# Fitting a nanobody to the strands of a DNA-binding protein

The surface in question is a patch of β-strands, where an exposed phenylalanine, a proline and other nonpolar side chains sit beside charged loops. It belongs to the single-stranded DNA-binding protein of Methanobrevibacter sp., and the binder covering it is a 125-residue nanobody. Every structure and binding outcome here is a computational prediction, not a measurement.

The target sequence: MANINQVVLEGNLVKAAELSRWNDGTPYCRFTLANNESYKDKDGNWIDIPSFIDCVCKGAYAESMHKHLLKGRHITITGRIKQSRWTDEAGNKRSAIVIKVNEISLSPGSFQKEGQGLQQNQNQTPAQNQYQNNEPEYDAEADYVDSDIPF

The starting nanobody: QVQLVESGGGLVQAGGSLRLACIASGRTSDILAMAWFRQAPGKEREFVAAILDYNGNTYYGESVKGRFTISRDNAKNTVYLQMNRLKPEDTAVYFCAADGGGSGISVISDGYDFWGQGTQVTVSS

A model of the two together, with the target as the first chain:
């Protein structure tokens, strides 16, 4: 019988999500959330200390959500914890905890107002789902094969 | 696969300054945070400072706040630790660390993915 594995996390994307495809054409979207814990320092000031949590979302849902998953965007996700393992190009064994995302809730009120922040809004220049390259340089194949590494 | 090499350690008199550098090589585009830790003989490894890639925020251990400054070069391959008003208590081996995609670890904990070999800083009284 499968054990319970559920997670709900809230955080901000540390960079724009990356949309890619597995060999069978299935889209998947990778992103990392900064999840903050607040602590009171010795001076009584609150400080936010982040942890970085890697997330993967797959399927048509991932493709449709990708355009909204911009750097700095605040979101809440639900999903399951998976350990991802792989061997890098140098032969070193690597592992990471990844959240397999089921649902993404976009937080309201995160607007770049035209006329207010005159910094450029080109953060919406995505590498769309036409990014057909199947050899992500980092760990997409490890994430795809789940965490069951024979080594 | 990220390699980290520290430099800039040495012997300095109390009240002096040193600037440490940590040069990252390999797959550096995935680094989310870089940090400095230190370990004095007989003590646990202590968080010194961290800098985040995505927003540039910096964090400091209580014992160094106001005296040390962490910074990063434009290429994000090199992180510096400017250490001012050094005290004998700052004597330790200083380690550079980088988080290359690990999950669930606070940026102030010593659970970073990659570590340098360390550089000795000795502050004489």
């Amino acid at each position: 019988m499968a054990n319970i594995n559920q997670v709900v996390l809230e955080g901000n994307l540390v960079k724009a999500a990356e949309l890619s495809r597995w060999n069978d054409g299935t889209p998947y979207c990778r992103f990392t959330l900064a999840n903050n814990e607040s602590y009171k320092d010795k001076d009584g000031n609150w400080i936010d200390i982040p942890s970085f949590i890697d997330c993967v979302c797959k399927g048509a849902y991932a493709e449709s959500m990708h355009k909204h998953l911009l750097k700095g965007r605040h979101i809440t996700i639900t999903g399951r914890i998976k350990q991802s393992r792989w061997t890098d190009e140098a032969g070193n064994k690597r592992s990471a905890i990844v959240i397999k995302v089921n649902e993404i809730s976009l937080s309201p009120g995160s607007f770049q107002k035209e006329g207010q922040g005159l910094q450029q809004n080109q953060n919406q220049t995505p590498a769309q789902n036409q990014y057909q390259n199947n050899e992500p340089e980092y760990d997409a194949e490890a994430d795809y094969v789940d965490s069951d590494i024979p080594f | 696969q990220v390699q980290l090499v520290e430099s800039g350690g040495g012997l300095v008199q109390a009240g002096g300054s040193l600037r440490l550098a940590c040069i990252a090589s390999g797959r550096t585009s995935d680094i989310l945070a870089m940090a400095w830790f230190r370990q004095a003989p007989g003590k646990e490894r202590e968080f010194v400072a961290a800098i985040l890639d995505y927003n540039g925020n910096t964090y400091y251990g209580e014992s160094v706040k106001g005296r040390f400054t962490i910074s990063r070069d434009n290429a994000k391959n090199t992180v510096y630790l400017q250490m001012n008003r050094l005290k004998p208590e700052d004597t330790a081996v200083y380690f550079c660390a980088a988080d290359g995609g690990g999950s669930g670890i606070s940026v102030i904990s010593d659970g970073y993915d990659f570590w340098g070999q360390g550089t000795q800083v000795t502050v004489s009284s």

Numbering runs sequentially along each chain, without an antibody scheme. Initially, the binder's Leu32 and Ala33 in CDR1, Leu52 and Tyr54 in CDR2, and Val107 in CDR3 surround the target's Phe52. CDR3 also hydrogen-bonds along the target's Pro50 to Phe52 stretch. Each mutant is compared with its parent, the best design so far.

## 1. Is I105S predicted to bind more strongly?

Yes, it appears to. In CDR3, the binder's Ile105 only grazes the target's Pro50, Ser51 and Phe52, whereas Ser105 hydrogen-bonds through its backbone to Ser51. A smaller, polar residue may let the loop settle against the strand, although the binder's Ala33 loses touch with Phe52. This mutant becomes the parent.

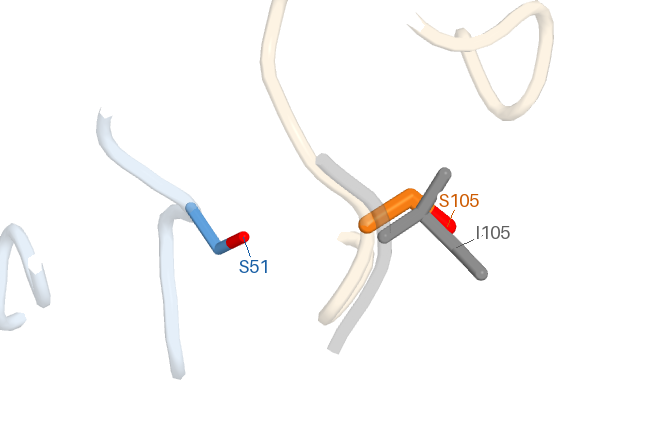
I105S beside the target's Ser51, with the old side chain gray, the new one orange and target residues blue. Only one of the repeated predictions is pictured each time, with dashes for its possible hydrogen bonds; the discussion ignores those that don't recur across predictions.

## 2. If we introduce L52V, should we expect an improvement?

No, expect no meaningful change. The binder's Leu52 rests against the target's Pro50 and Phe52, and the shorter valine reaches only Phe52. As the nanobody repositions, its Leu32 leaves the target's Val14 and its framework Glu62 gains a hydrogen bond to the target's Lys42 backbone. These changes may offset each other. The parent stays.

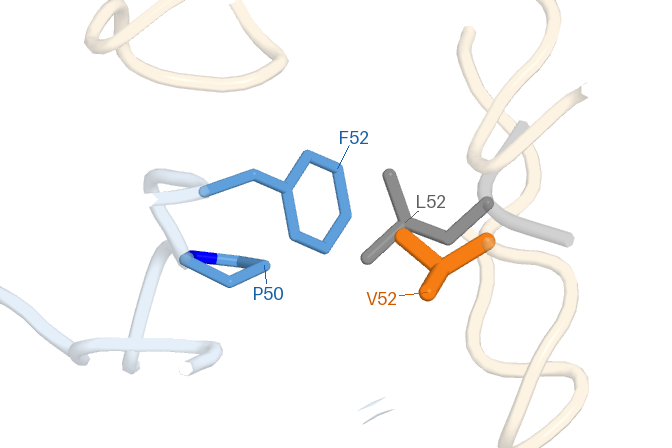
L52V with the target's Pro50 and Phe52.

## 3. Is L32I+L52V a predicted improvement on the parent?

Yes, an improvement. The binder's Ile32 touches the target's Val14 and Phe52, as leucine did, and Val52 again gives up Pro50. Elsewhere, binder Ala33 regains Phe52 and binder Asp53 forms a salt bridge with target Lys71, though some hydrogen bonds disappear.

Since L52V alone is neutral, L32I seems to make the difference, at least alongside valine. Its branched shape may seat CDR1 better. Both mutations are carried forward.

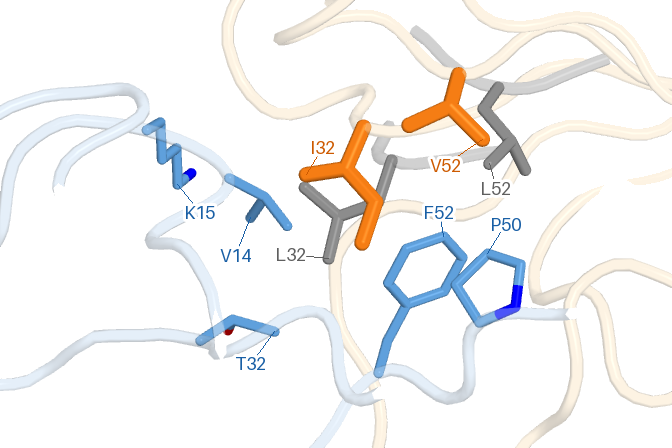
L32I+L52V with the target's Val14, Lys15, Thr32, Pro50 and Phe52.

## 4. How does S105R+S106V affect predicted binding?

It impairs it severely, and the nanobody can no longer be placed reliably. In the parent, Ser105 makes a backbone hydrogen bond with the target's Phe52, while Ser106 skims target residues Ile49 to Ser51. Enlarging both may disturb CDR3, but this pair cannot show which matters more. Neither is kept.

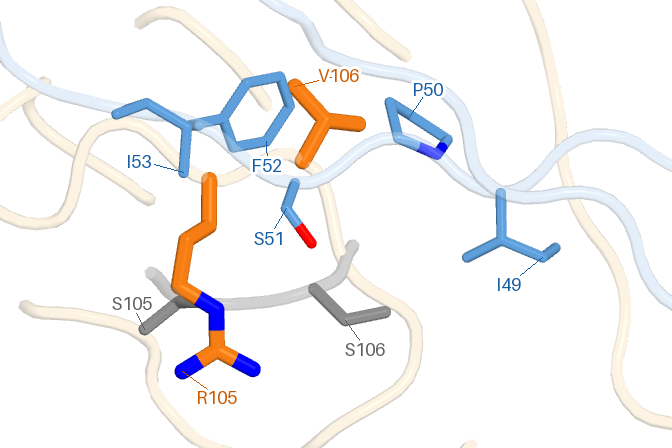
S105R+S106V laid onto the parent's pose, near the target's Ile49 to Ile53.

## 5. Would S105R+D113N help or hurt in the model?

Neither, really. The binding position moves, but Arg105 retains the backbone bond to the target's Phe52, an interaction that needs no particular side chain. Later in CDR3, Asp113 has no stable partner, and asparagine merely brushes the target's Glu135 and Glu137. Arginine can evidently be accommodated at 105, but the parent stays.

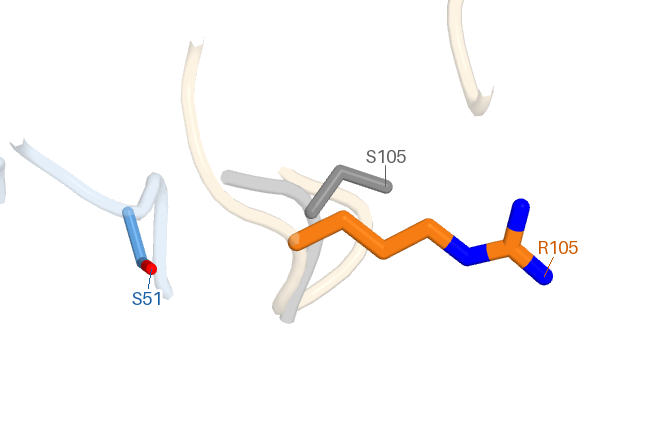
S105R near the target's Ser51, with the old binder laid onto the new pose.

## 6. True or false: V52Q+S105I+S106L weakens predicted binding?

True, and greatly, with no convincing complex emerging. Glutamine puts a polar group where the binder's Val52 meets the target's Phe52 ring, while CDR3 exchanges small serines for bulky hydrophobic residues beside the strand. Either change could be costly, and their effects cannot be separated. All are dropped.

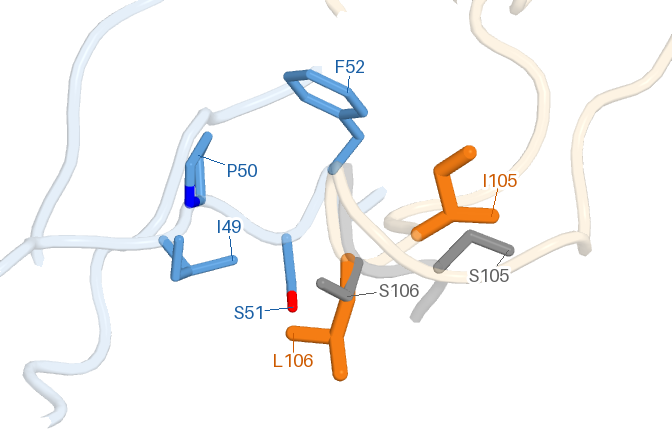
S105I and S106L laid onto the parent's pose, beside the target's Ile49 to Phe52.

## 7. Is G100T+S106V predicted to bind more strongly?

No, it appears far weaker and has no dependable docking position. The binder's Gly100, in CDR3, has no lasting target contact, and Ser106 only a glancing one. Like mutants 4 and 6, this one puts a hydrophobic residue at 106, which raises suspicion without isolating the cause. The parent stays.

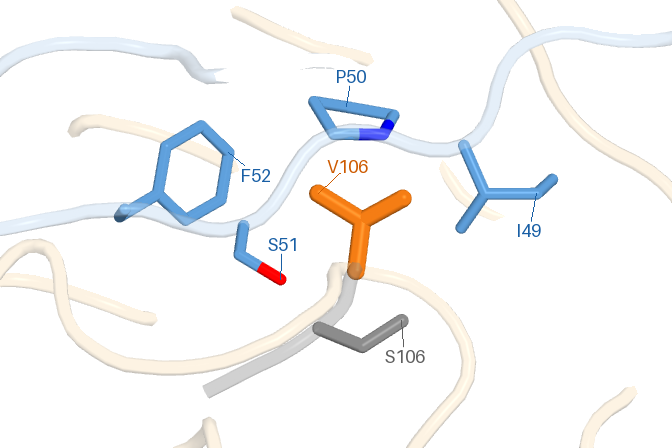
S106V laid onto the parent's pose, beside the target's Ile49 to Phe52.

## 8. Should we expect D99I+S105R+S106V to improve the binder?

No, expect about the same binding. Early in CDR3, Asp99 hardly reaches the target's Phe52, whereas Ile99 lies against it. In the rearranged complex, Arg105 also leans on that ring and keeps its backbone bond, Val106 remains peripheral, and binder Val107 loses the ring.

Only D99I separates this design from mutant 4, so it rescues that combination, plausibly by giving Phe52 a nonpolar neighbour. The parent nevertheless stays.

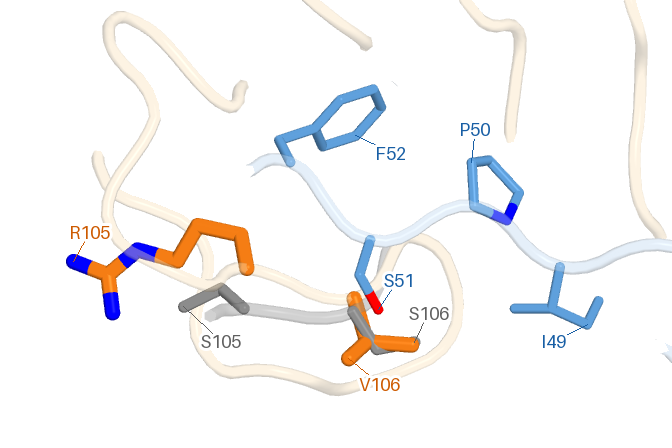
S105R and S106V beside the target's Ile49 to Phe52.

## 9. Is S106V alone a predicted improvement?

No, a step backward. Like serine, valine only skims the target's Ile49, Pro50 and Ser51, so its extra hydrophobic surface gains little. Meanwhile, the binder's Val107 loses contact with Phe52, as in mutant 8. Branching close to the backbone may nudge this neighbour out of place. Ser106 stays.

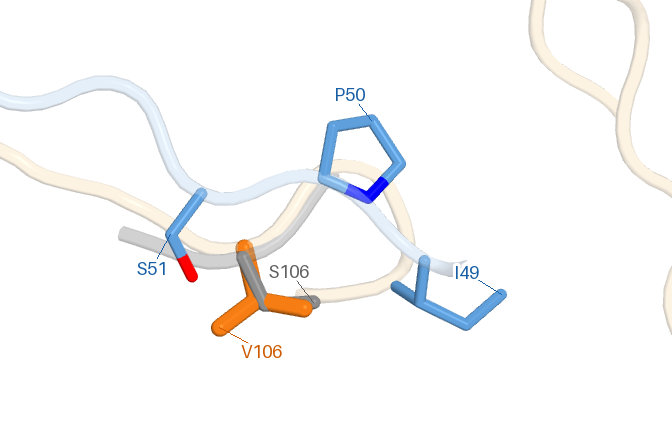
S106V with the target's Ile49, Pro50 and Ser51.

## 10. What does D99L+G102R do to predicted binding?

It leaves it essentially unchanged. Leu99 makes the contact with the target's Phe52 that aspartate largely misses. Arg102 replaces a CDR3 glycine lying lightly along target residues Phe52 to Asp54, and presses against the target's Arg30. Repulsion between the positive charges may cancel a packing gain. Neither mutation is kept.

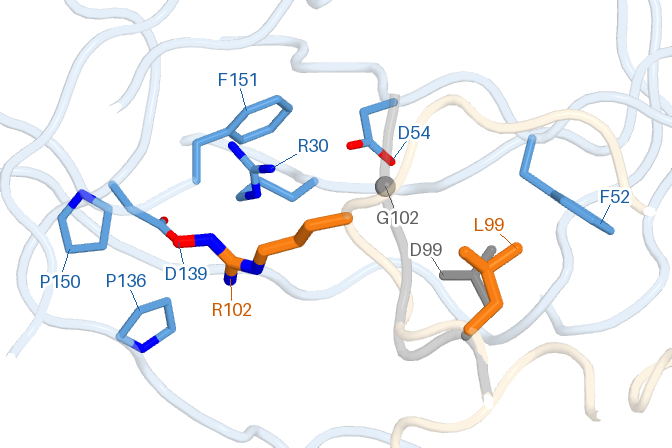
D99L+G102R with target residues including Arg30, Phe52 and Asp54, the old binder laid onto the new pose.

## 11. Would D99I+S105Q+G111S help or hurt in the model?

It helps. Ile99 again meets the target's Phe52, Gln105 preserves the backbone bond to it, and position 111 in CDR3 remains without a regular partner. The binder's Ile32 also picks up the target's Thr32. Mutant 8 makes the hydrophobic contact at 99 an attractive explanation, but no mutation is isolated here. All three enter the new parent.

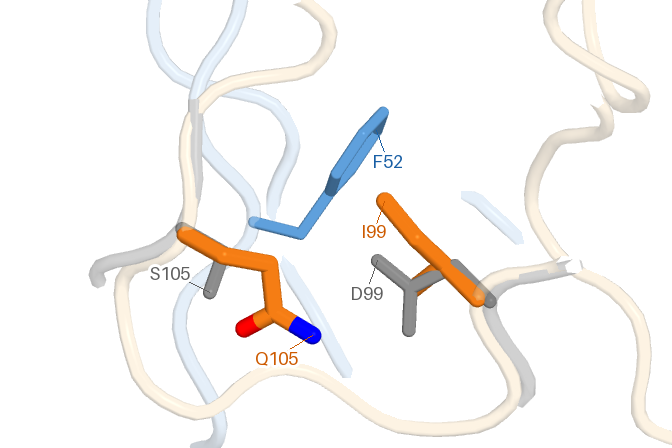
D99I and S105Q around the target's Phe52, with the old binder laid onto the new pose.

## 12. True or false: G104A weakens predicted binding?

False; it barely shifts. Alanine keeps the backbone hydrogen bond that the binder's Gly104 makes with the target's Phe52, suggesting that CDR3 has room for a methyl group here. Binder Ile32 loses target Thr32, and binder Gly102 loses a hydrogen bond to target Asp54, without evident cost. Glycine stays.

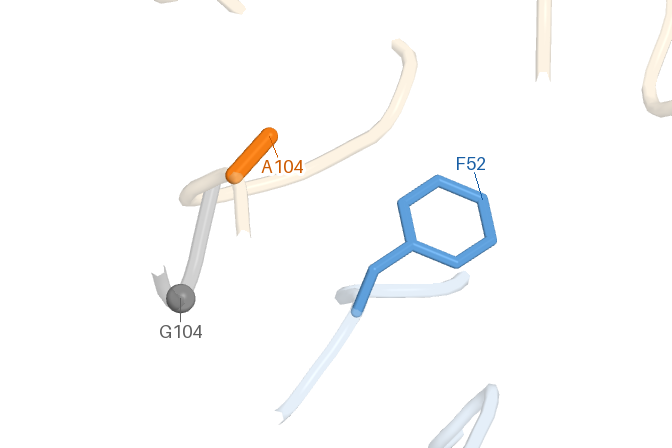
G104A beside the target's Phe52, with the old binder laid onto the new pose.

## 13. Is V107A predicted to bind more strongly?

No, it appears much weaker. The binder's Val107 nestles against the target's Pro50 and Phe52 and forms a backbone hydrogen bond with Pro50. Alanine sustains none of this. The nanobody moves, and its Gln105 loses the bond to Phe52 too. Valine's side chain probably holds the loop where its backbone can pair with the target, and it is retained.

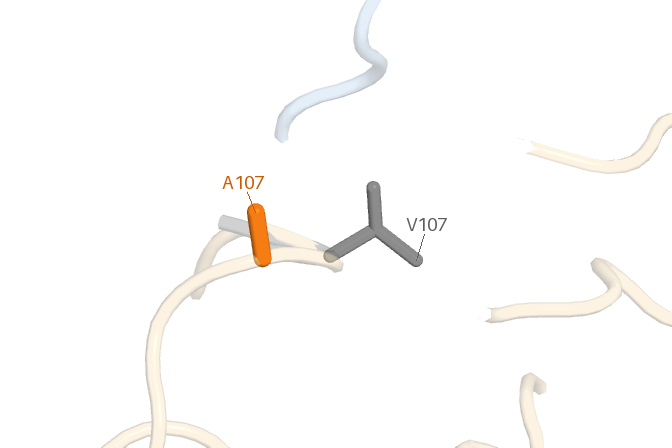
V107A, with the old binder laid onto the new pose and no target residue near enough to draw.

## 14. If we introduce Q105R+I108D, should we expect an improvement?

No, expect a decline. Arg105 keeps the backbone bond to the target's Phe52, but Asp108 scarcely reaches the target's Ile49, which Ile108 covers, and the binder changes position. Arginine is tolerated in mutants 5 and 8, so the likelier cause is putting a charge in place of a hydrophobic contact. The parent stays.

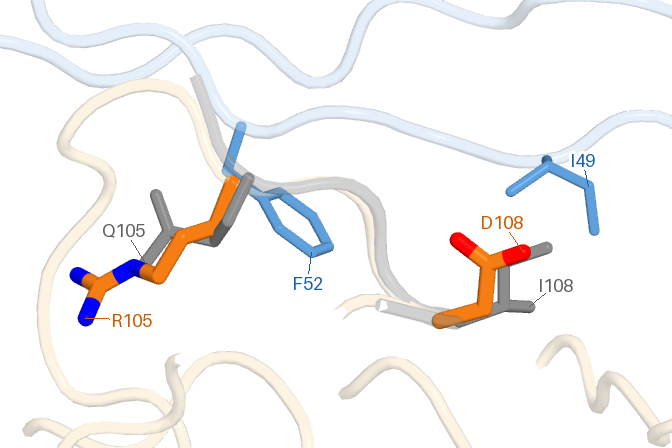
Q105R+I108D with the target's Ile49 and Phe52.

## 15. Is G104N a predicted improvement on the parent?

No, the two are roughly equal. Asn104 retains the backbone bond to the target's Phe52 and adds hydrogen bonds to the backbone of target Asp54 and Ile97. However, the complex adjusts and loses the same contacts as with G104A. The new bonds may simply replace those made with water. Glycine stays.

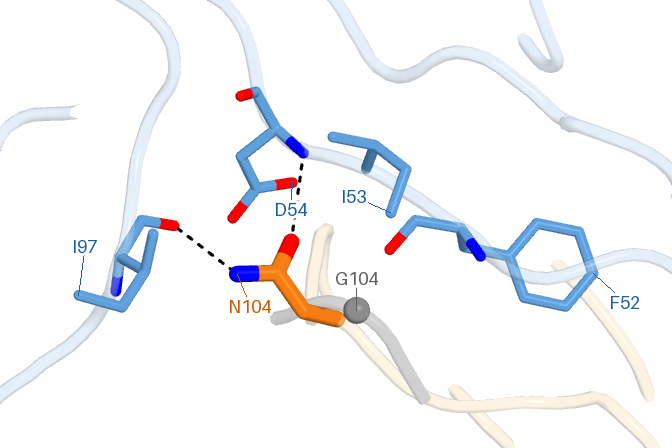
G104N with the target's Phe52, Ile53, Asp54 and Ile97.

## 16. How does A33L+Y54F affect predicted binding?

It impairs it sharply. The binder's Leu33 still touches the target's Phe52. Its Phe54 keeps the tyrosine's target neighbours: Asn12, Val14, Ala34, Lys71 and Gly72. Yet the nanobody is displaced, and its Val52 loses the target's Phe52. Leucine may crowd that ring, although removing the tyrosine hydroxyl could also matter. Both mutations are dropped.

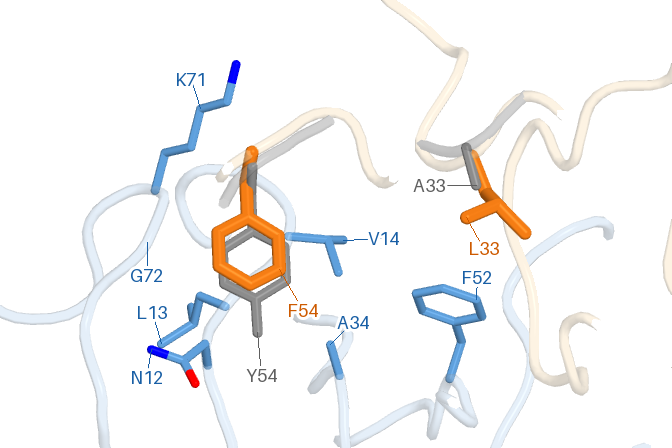
A33L+Y54F with target residues including Asn12, Val14, Ala34, Phe52 and Lys71, the old binder laid onto the new pose.

## 17. Would S29F+I32L help or hurt in the model?

It hurts badly, leaving no trustworthy binding arrangement. In CDR1, phenylalanine replaces a serine that just brushes the target's Lys15, while leucine replaces the isoleucine touching target Val14, Thr32 and Phe52. Earlier designs dock with Leu32, so the bulky ring at 29 is a suspect, though both may contribute. The parent stays.

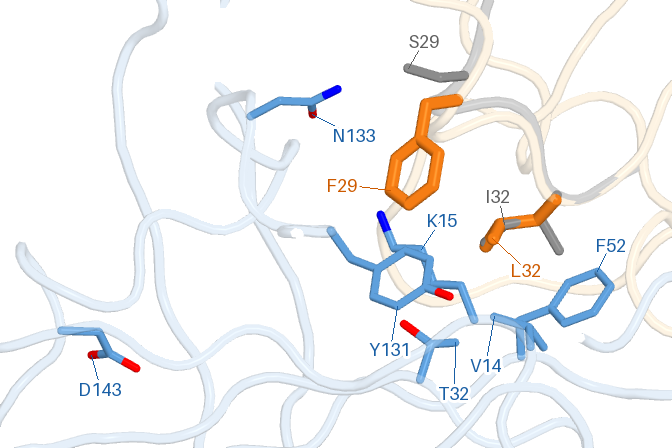
S29F+I32L with target residues including Val14, Lys15, Thr32 and Phe52.

## 18. True or false: G100T weakens predicted binding?

False, it strengthens it. Neither glycine nor threonine at binder position 100 holds a target contact, so direct contacts do not explain the gain. The nanobody does reposition, and threonine may restrict CDR3 to a useful shape. Mutant 7 carries the same mutation with a very different result, but it includes S106V and has a different parent. G100T is kept.

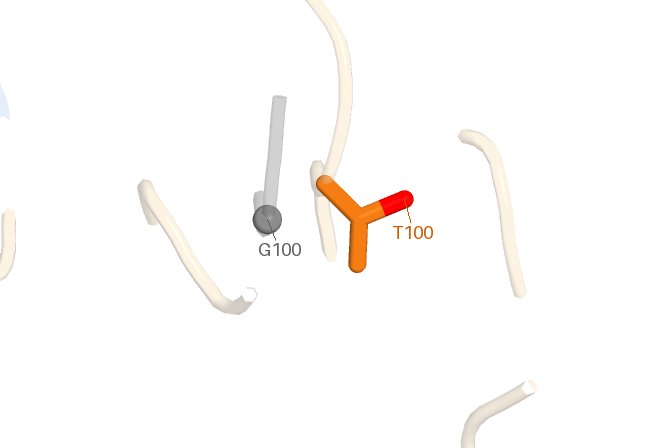
G100T, with no target residue near enough to draw.

## What this target wants

Mutant 18 is the best design overall, predicted to bind far better than the start and with a confidently modelled interface. It carries L32I+L52V+D99I+G100T+I105Q+G111S.

The final sequence: QVQLVESGGGLVQAGGSLRLACIASGRTSDIIAMAWFRQAPGKEREFVAAIVDYNGNTYYGESVKGRFTISRDNAKNTVYLQMNRLKPEDTAVYFCAAITGGSGQSVISDSYDFWGQGTQVTVSS

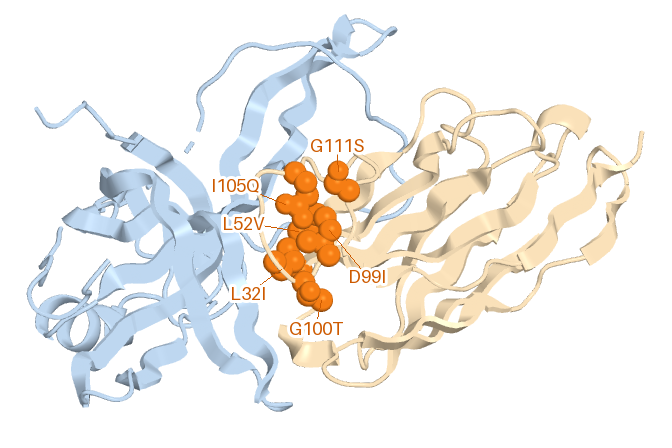
The final complex, with the target pale blue, the binder pale orange and side chains that differ from the start as orange spheres.

The predictions favor a close-fitting nonpolar collar around the target's Phe52, supplied by the binder's Ile32, Ala33, Val52, Ile99 and Val107. Next to it, the binder's Ile108 covers target Ile49, and its Tyr54 fills the patch around target Val14 and Ala34. Salt bridges ring this core, joining binder Arg27, Asp30, Asp53 and Lys65 to target Glu89, Lys15, Lys71 and the Asp41/Asp43 pair, respectively, though none is tested directly.

They also favor a CDR3 whose backbone pairs with the target's Pro50, Phe52 and Asp54. Binder position 104 accepts glycine, alanine or asparagine, 105 accommodates polar residues of several sizes, 106 does better with serine than valine, and threonine at 100 helps in the final setting.

The clearest changes to avoid are shrinking the binder's Val107 and putting valine at 106. Charge at 108 and extra bulk at 29 or 33 also look unfavorable, although that evidence comes only from combined mutations.